# Side-chain preferences of a nanobody against a bacterial cytochrome c

The target is a cytochrome c from an uncultured Thiotrichaceae bacterium. Its site comprises a strand, the adjoining loops and an acidic helix leading to the C-terminal phenylalanine.

Target sequence: MMKIWKILLATLLLLPGYAGAESEPATNEENEAMTISLDSPYDFDETVQTLRSVIEAHNFRTFPDRFLEQGLIDELSVNQRQLSIRFCNFNKLYEALKMEPRLGVLLPCAITVMENEDGDVKLVTANIKAMSRLFDNDQISDLMTELQDSYEAILEEVTF

Starting nanobody: QVQLVESGGGLVQAGGSLRLSCAASGSTSGIYTMGWYRQAPGKQREVVATSSRSGSTRYADSVKGRFTISRDNDKNTVDLQMNNLKPEDTADYYCRASKLLPSGTSDTYWGQGTQVTVSS

Structure prediction before any mutation:
């Protein structure tokens, strides 16, 4: 089921008119990334607040907070902040799971906001379109593209 | 690598106008935001205006109604039209761009800056 992925990698590697000059960076060009990370120009609290609003403006519902992230702060006094916001559109989720039940390992999506020790803020999410190709199921292709486009639009709207 | 080059700064009287331009060159595929930042002496760098790839814009409250950002995705340029300039707009103005790489990570680039001085 990874054959299409590997063929694309091999095809890119087989066009090395100047193979000696570019051999090592080829992995960055050949692989469709499994995660997407954008820099936020805003601080952590503002980024999280904006992210929640943009998610809801895109007709997704966020899940209630809990849990692991708050526990890490409370128990360990960690200076670096990290929060995963989980969200879904339930109609699209049911549609996806009916077509491909194995999508349950990828859905519902989360966007993680994290702040490093220098105060840099990033947002990270899975590339569900790329990951879903592992199932080799053409029925989900259009829906996964639509969902991934929505997630990337959310990320860009939050970070511009 | 993306290189950003600003132009259009200078000295202007209060109430006047300037147009800043920023051109991105190099490997510009994947730029998802371009914008303008400024830093006055002794102050932190602050966002002035940003433009998304789809043409959405965002402005600092202090410049709304006076400044207009415009972006040309074909030329990889972002311009800032600054009208009704005030002495408090005096700062170094920097172009910023962020790019999503094929690896899924992003890079942020800054220009060298262009000085804007608004005299009373």
């Amino acid at each position: 089921m990874m054959k299409i992925w590997k063929i694309l990698l091999a095809t890119l590697l087989l066009l090395p008119g100047y193979a000696g000059a570019e051999s090592e960076p080829a992995t960055n060009e050949e692989n469709e990334a499994m995660t997407i990370s954008l820099d936020s120009p805003y601080d952590f609290d503002e980024t999280v607040q904006t992210l929640r609003s943009v998610i809801e403006a895109h007709n997704f519902r966020t899940f209630p907070d809990r849990f692991l992230e708050q526990g890490l702060i409370d128990e360990l006094s960690v200076n670096q902040r990290q929060l995963s916001i989980r969200f879904c559109n339930f109609n699209k989720l049911y549609e996806a799971l009916k077509m491909e039940p194995r999508l349950g390992v990828l859905l519902p999506c989360a966007i993680t906001v994290m702040e490093n020790e220098d105060g840099d803020v990033k947002l990270v999410t899975a590339n569900i379109k790329a990951m879903s190709r592992l199932f080799d199921n053409d029925q989900i292709s259009d829906l996964m593209t639509e969902l991934q486009d929505s997630y990337e639009a959310i990320l860009e709207e939050v970070t511009f | 690598q993306v290189q950003l080059v600003e132009s259009g700064g200078g000295l202007v009287q209060a109430g006047g106008s300037l147009r800043l331009s920023c051109a991105a060159s190099g490997s510009t595929s994947g730029i998802y935001t371009m914008g303008w930042y400024r830093q006055a002496p002794g102050k932190q760098r602050e966002v002035v205006a940003t433009s998304s790839r789809s043409g959405s814009t965002r402005y600092a409250d202090s410049v709304k109604g006076r400044f207009t950002i415009s972006r040309d995705n074909d030329k990889n340029t972002v311009d800032l039209q600054m009208n009704n300039l005030k002495p408090e707009d005096t700062a170094d103005y920097y172009c910023r761009a962020s790019k999503l790489l094929p690896s899924g990570t992003s890079d942020t680039y800054w220009g060298q800056g262009t000085q804007v001085t608004v005299s009373s």

All structures and outcomes here are computational predictions, and none has been measured. Numbering is sequential along each chain and follows no antibody scheme.

Initially, binder T33, T50, S52, S56 and R58 surround target F160, while binder Y32 and R53 meet target E156. CDR3 lies along target I36 to D39. Each candidate is made from, and compared with, the best design so far, called the parent.

## The strand and the C-terminus

The CDR3 change G104S ranks far worse. The glycine forms a backbone hydrogen bond with target S37, whereas the serine candidate cannot be placed reliably. The loop may need glycine's flexibility or small size here.

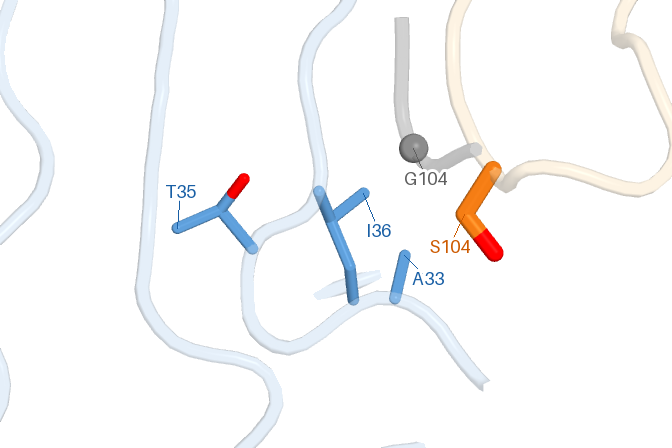
G104S near target A33, T35 and I36, with the old side chain gray, the new one orange and target residues blue. Here and below, any dashes link polar atoms that lie close in one sampled model; some don't hold up in repeat predictions, and the text doesn't count them.

Combining Y32N, T50S and R58Y sends computed binding sharply down. In the parent, Y32 contacts target L38, D39 and E156, while T50 and R58 rest against target F160. No dependable complex emerges, and the loss cannot be assigned to one change.

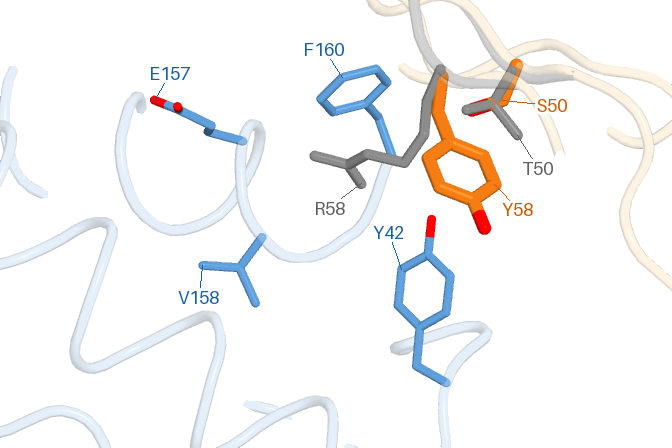
R58Y and T50S overlaid near target Y42, E157, V158 and F160.

Y32K alone is much inferior by the score. The tyrosine lies against target L38 and E156 and hydrogen-bonds to the D39 backbone; with lysine, the pose is uncertain. A positive charge apparently cannot replace the phenolic ring, even beside a glutamate.

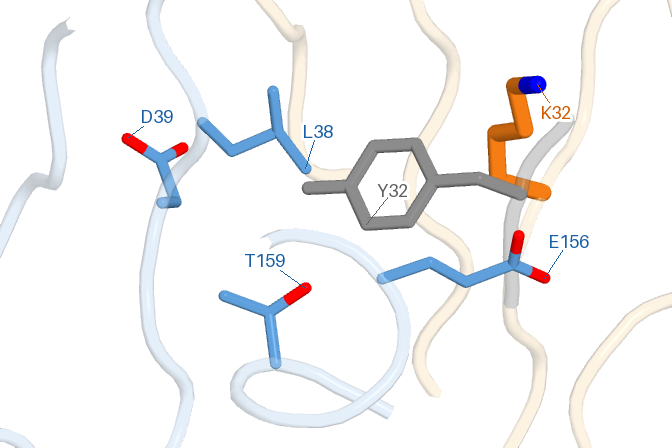
Y32K with target L38, D39, E156 and T159.

R58A is expected to hurt severely. Arginine touches target F160 and hydrogen-bonds to Y42 and the backbone of E157 and F160. Alanine offers neither reach nor side-chain donors, and the absence of a credible pose suggests that R58 is an anchor.

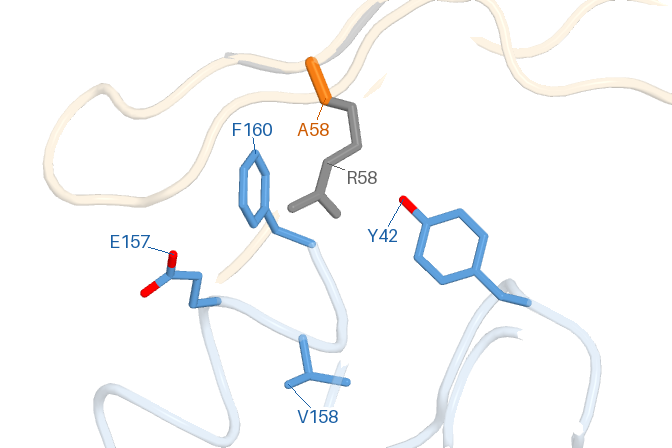
R58A overlaid near target Y42, E157, V158 and F160.

## CDR3 between strand and helix

With L100R, computed binding goes up, and this candidate becomes the parent. Leucine contacts target I36 and L38; arginine keeps L38 and adds salt bridges to E152 and E156. It probably suits this boundary because its stem covers nonpolar surface while its charged tip reaches the helix.

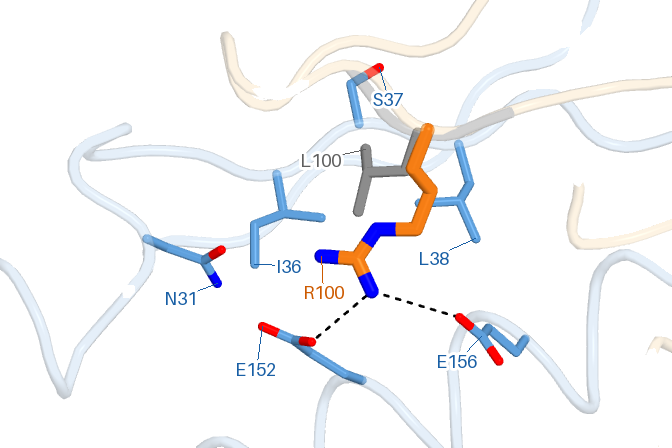
L100R with target I36, L38, E152 and E156.

The candidate carrying S103K, S106G and T108G ranks far below the parent. Binder S103 only grazes the target, but S106 hydrogen-bonds to target S37 and D39, and T108 to D39. Removing these two hydroxyls and loosening the loop could explain the unresolved pose, although no change is isolated.

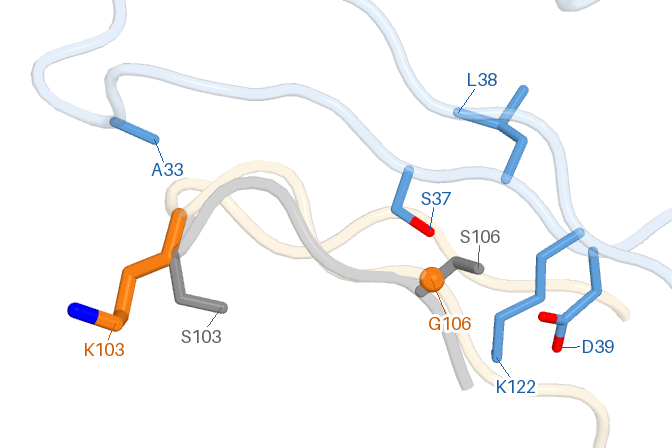
S106G and S103K overlaid near target A33, S37, L38 and D39.

## CDR2 and the strand edge

Together, S52G, T57S and T105D rank better, and all three are carried forward. Each new residue makes only marginal contact. Elsewhere, binder R58 gains packing against target Y42, and binder S106 against target L38, while T33 loses target F160 and S106 its backbone pairing with target S37. These exchanges do not clearly explain the gain.

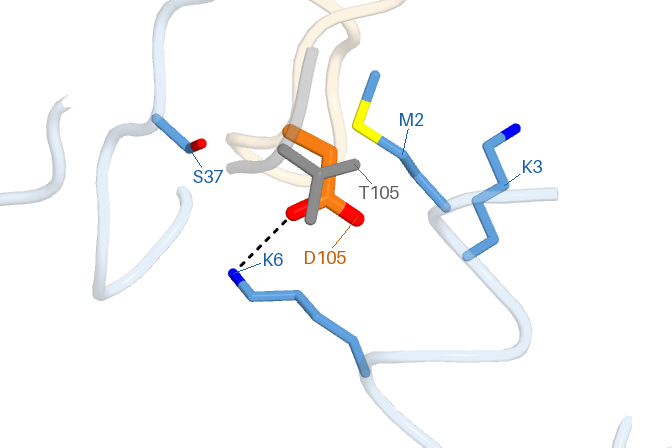
T105D with target M2, K3, K6 and S37.

Y32I, T50R and S51Y jointly lower computed binding greatly, leaving no trustworthy pose. Binder T50 now fits against target P41 and F160 and hydrogen-bonds to Y42 and the F160 backbone. Arginine may crowd that space, but losing Y32 or enlarging the peripheral S51 could also be responsible.

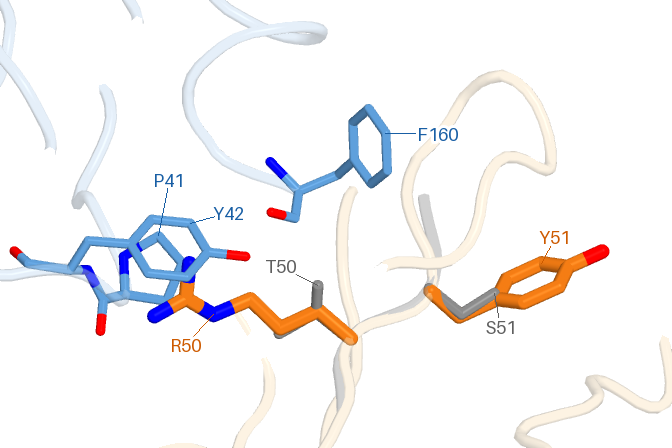
T50R and S51Y overlaid near target P41, Y42 and F160.

## CDR3 and its neighbouring contacts

S106V is far inferior by the score. Serine hydrogen-bonds to target D39 and the backbone of S37 and D39, while valine yields no convincing placement. A branched side chain without a hydroxyl seems poorly suited here.

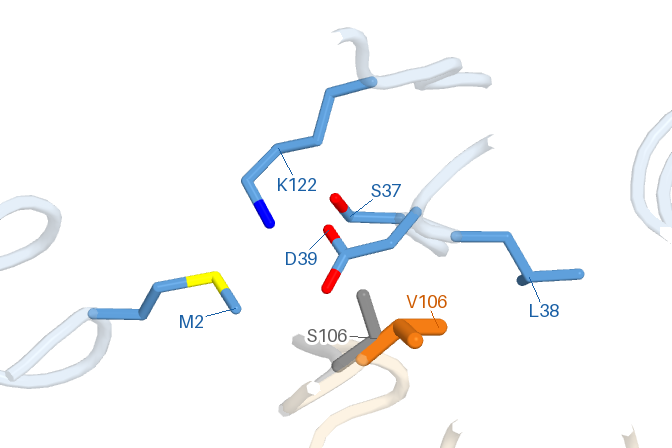
S106V overlaid near target S37, L38 and D39.

Computed binding falls steeply with R100Y. Tyrosine contacts target I36, L38 and E156 and hydrogen-bonds to E156, but both salt bridges disappear. Since arginine also outranks leucine, charge pairing probably matters more here than additional packing.

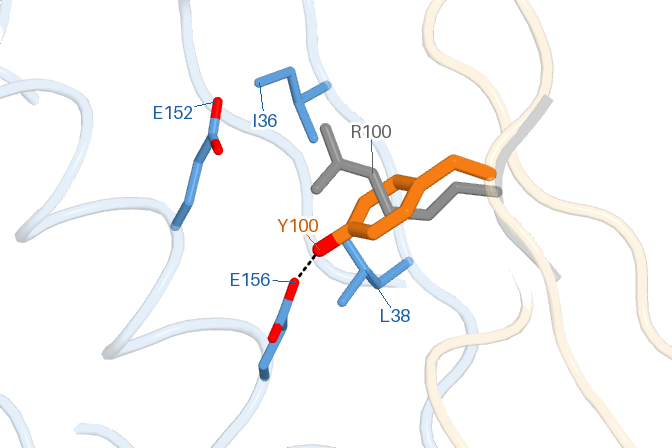
R100Y with target I36, L38, E152 and E156.

The set T50M, S56I and D105Q is expected to hurt. M50 and I56 preserve packing against target F160, and Q105 remains marginal. However, methionine loses threonine's hydrogen bonds to target Y42 and F160, and binder S106 loses those to target D39. These polar losses plausibly account for the decline.

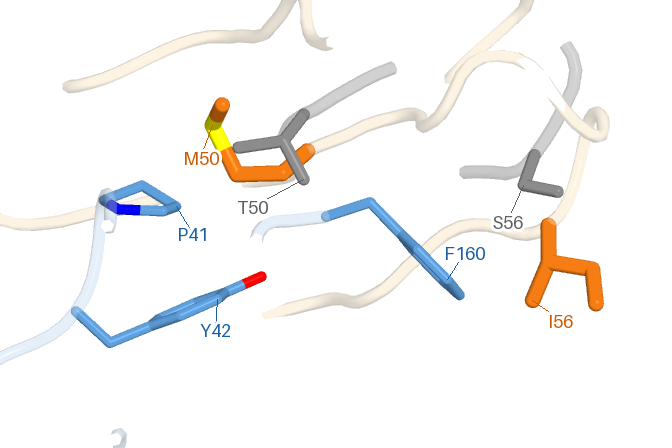
T50M and S56I with target P41, Y42 and F160.

A candidate with L101V, S106D and D107N ranks much worse and has no reliable pose. In the parent, L101 and D107 have little or no target contact, whereas S106 bonds to target D39. Repulsion between aspartates is a reasonable, though unisolated, explanation.

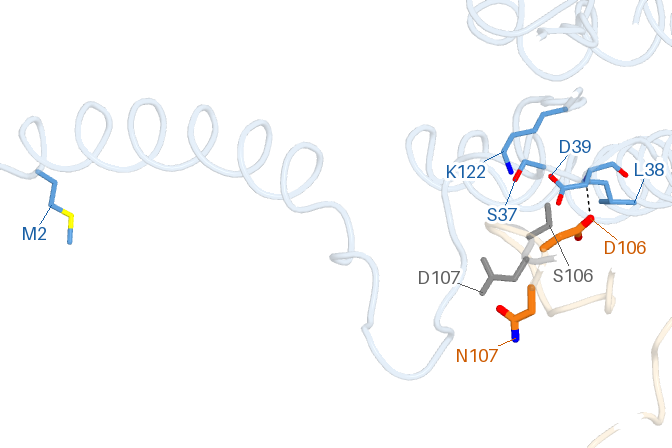
S106D and D107N with target S37, L38 and D39.

S51F, L101S and D105N leave computed binding essentially level, so the parent stays. N105 gains a hydrogen bond to the target S37 backbone, while F51 and S101 remain peripheral. Gains and losses elsewhere, including binder Y32 trading target D39 for T159, may cancel.

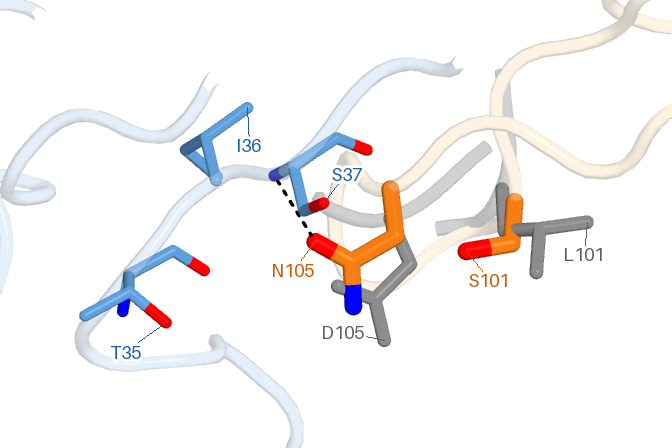
D105N and L101S in an overlay with target T35, I36 and S37.

S106Y is superior by the score and joins the parent. The pose shifts as tyrosine gives up serine's bonds to the strand, lies against target I36, L38 and E156, and hydrogen-bonds to E156. Binder Y32 gains target E156 and T159, and T33 regains F160, although hydrogen bonds to target D39, P41 and Y42 are lost. Unlike valine, tyrosine seems able to span strand and helix.

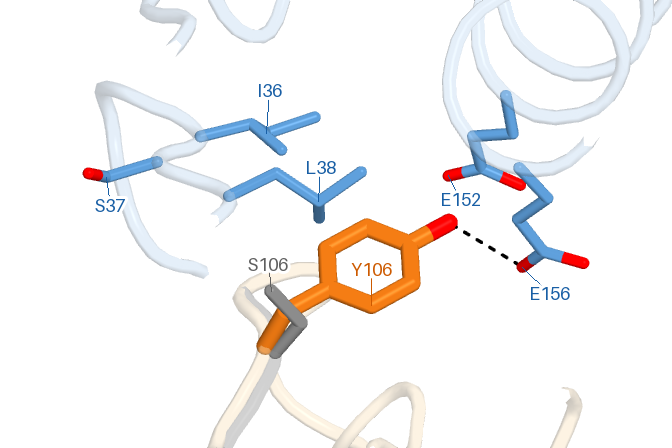
S106Y in an overlay with target I36, L38, E152 and E156.

## The helix face and the rim

Y106F brings a large drop in computed binding. The nanobody adopts a different pose, in which phenylalanine retains only packing against target E156. Because the change removes just the hydroxyl, its hydrogen bond probably holds the ring in place.

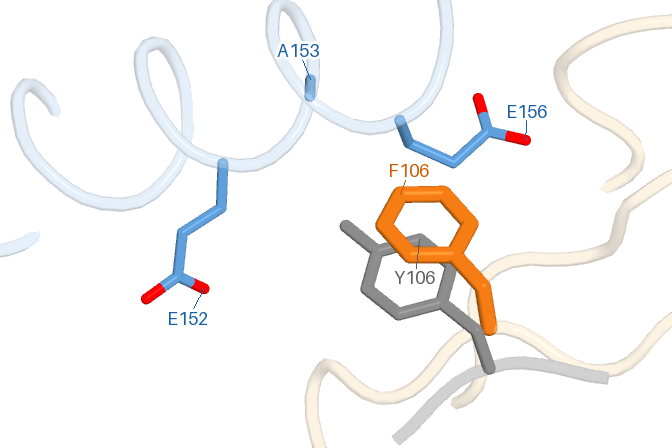
Y106F in an overlay with target E152, A153 and E156.

Y32R is expected to hurt considerably. Tyrosine's packing against target E156 and hydrogen bond to T159 give way to an E156 salt bridge in another pose. As with lysine, charge appears a poor substitute for this ring.

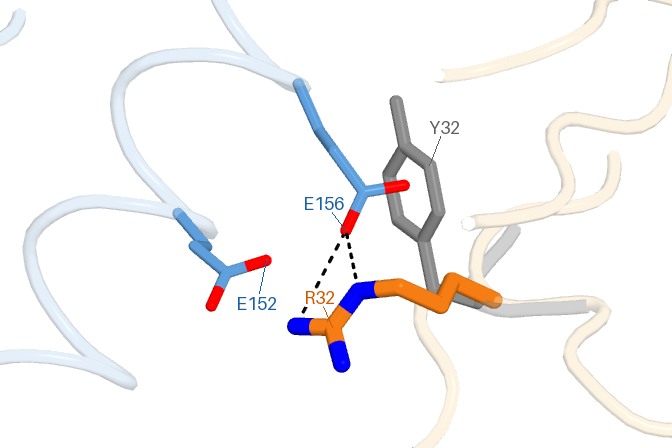
Y32R in an overlay with target E152 and E156.

D107F ranks about even with the parent and is not retained. Aspartate has no persistent target contact, whereas phenylalanine lies along target E22 to P25, and binder Q1 and K99 also engage that stretch. The contacts do not explain why this larger interface brings no gain.

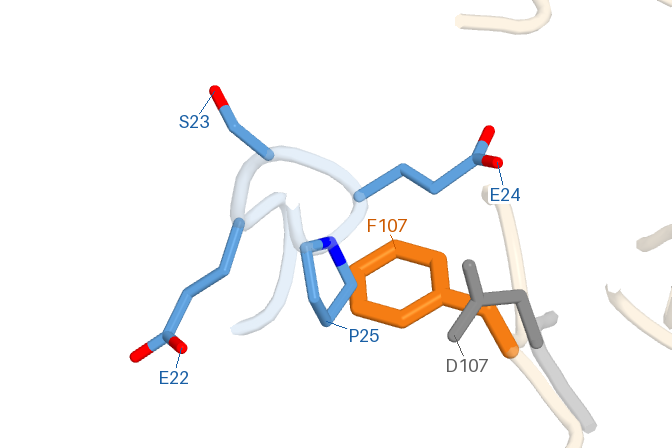
D107F with target E22, S23, E24 and P25.

## The interface as a whole

The best design carries S52G, T57S, L100R, T105D and S106Y. It ranks far better than the start, and its interface is predicted with confidence.

Final sequence: QVQLVESGGGLVQAGGSLRLSCAASGSTSGIYTMGWYRQAPGKQREVVATSGRSGSSRYADSVKGRFTISRDNDKNTVDLQMNNLKPEDTADYYCRASKRLPSGDYDTYWGQGTQVTVSS

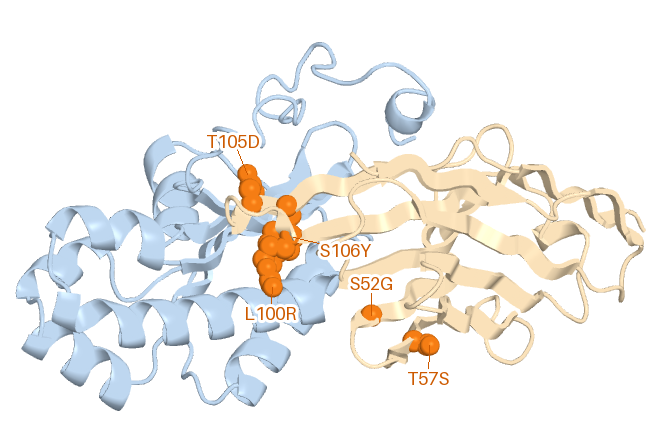
The final complex, with the target pale blue, the binder pale orange and side chains that differ from the start as orange spheres.

Along the target's acidic helix, the predictions favor binder arginines at 100, pairing with E152 and E156, and tyrosines at 32 and 106, each supplying both a ring and a hydrogen bond. Binder R53 adds a salt bridge to E156, although it is never varied. Around target F160, they favor keeping binder R58 and, less certainly, the small hydroxyl-bearing T50. Beside the strand, they favor glycine at 104, while binder D105 and T108 provide hydrogen bonds whose separate value is untested.

The predictions argue against positive charge at binder position 32, truncation at 58, loss of charge at 100, and valine or phenylalanine at 106. Extra packing at 107 offers no expected advantage. The favored side chains at the core of this site combine nonpolar contact with a polar tip that reaches a specific partner.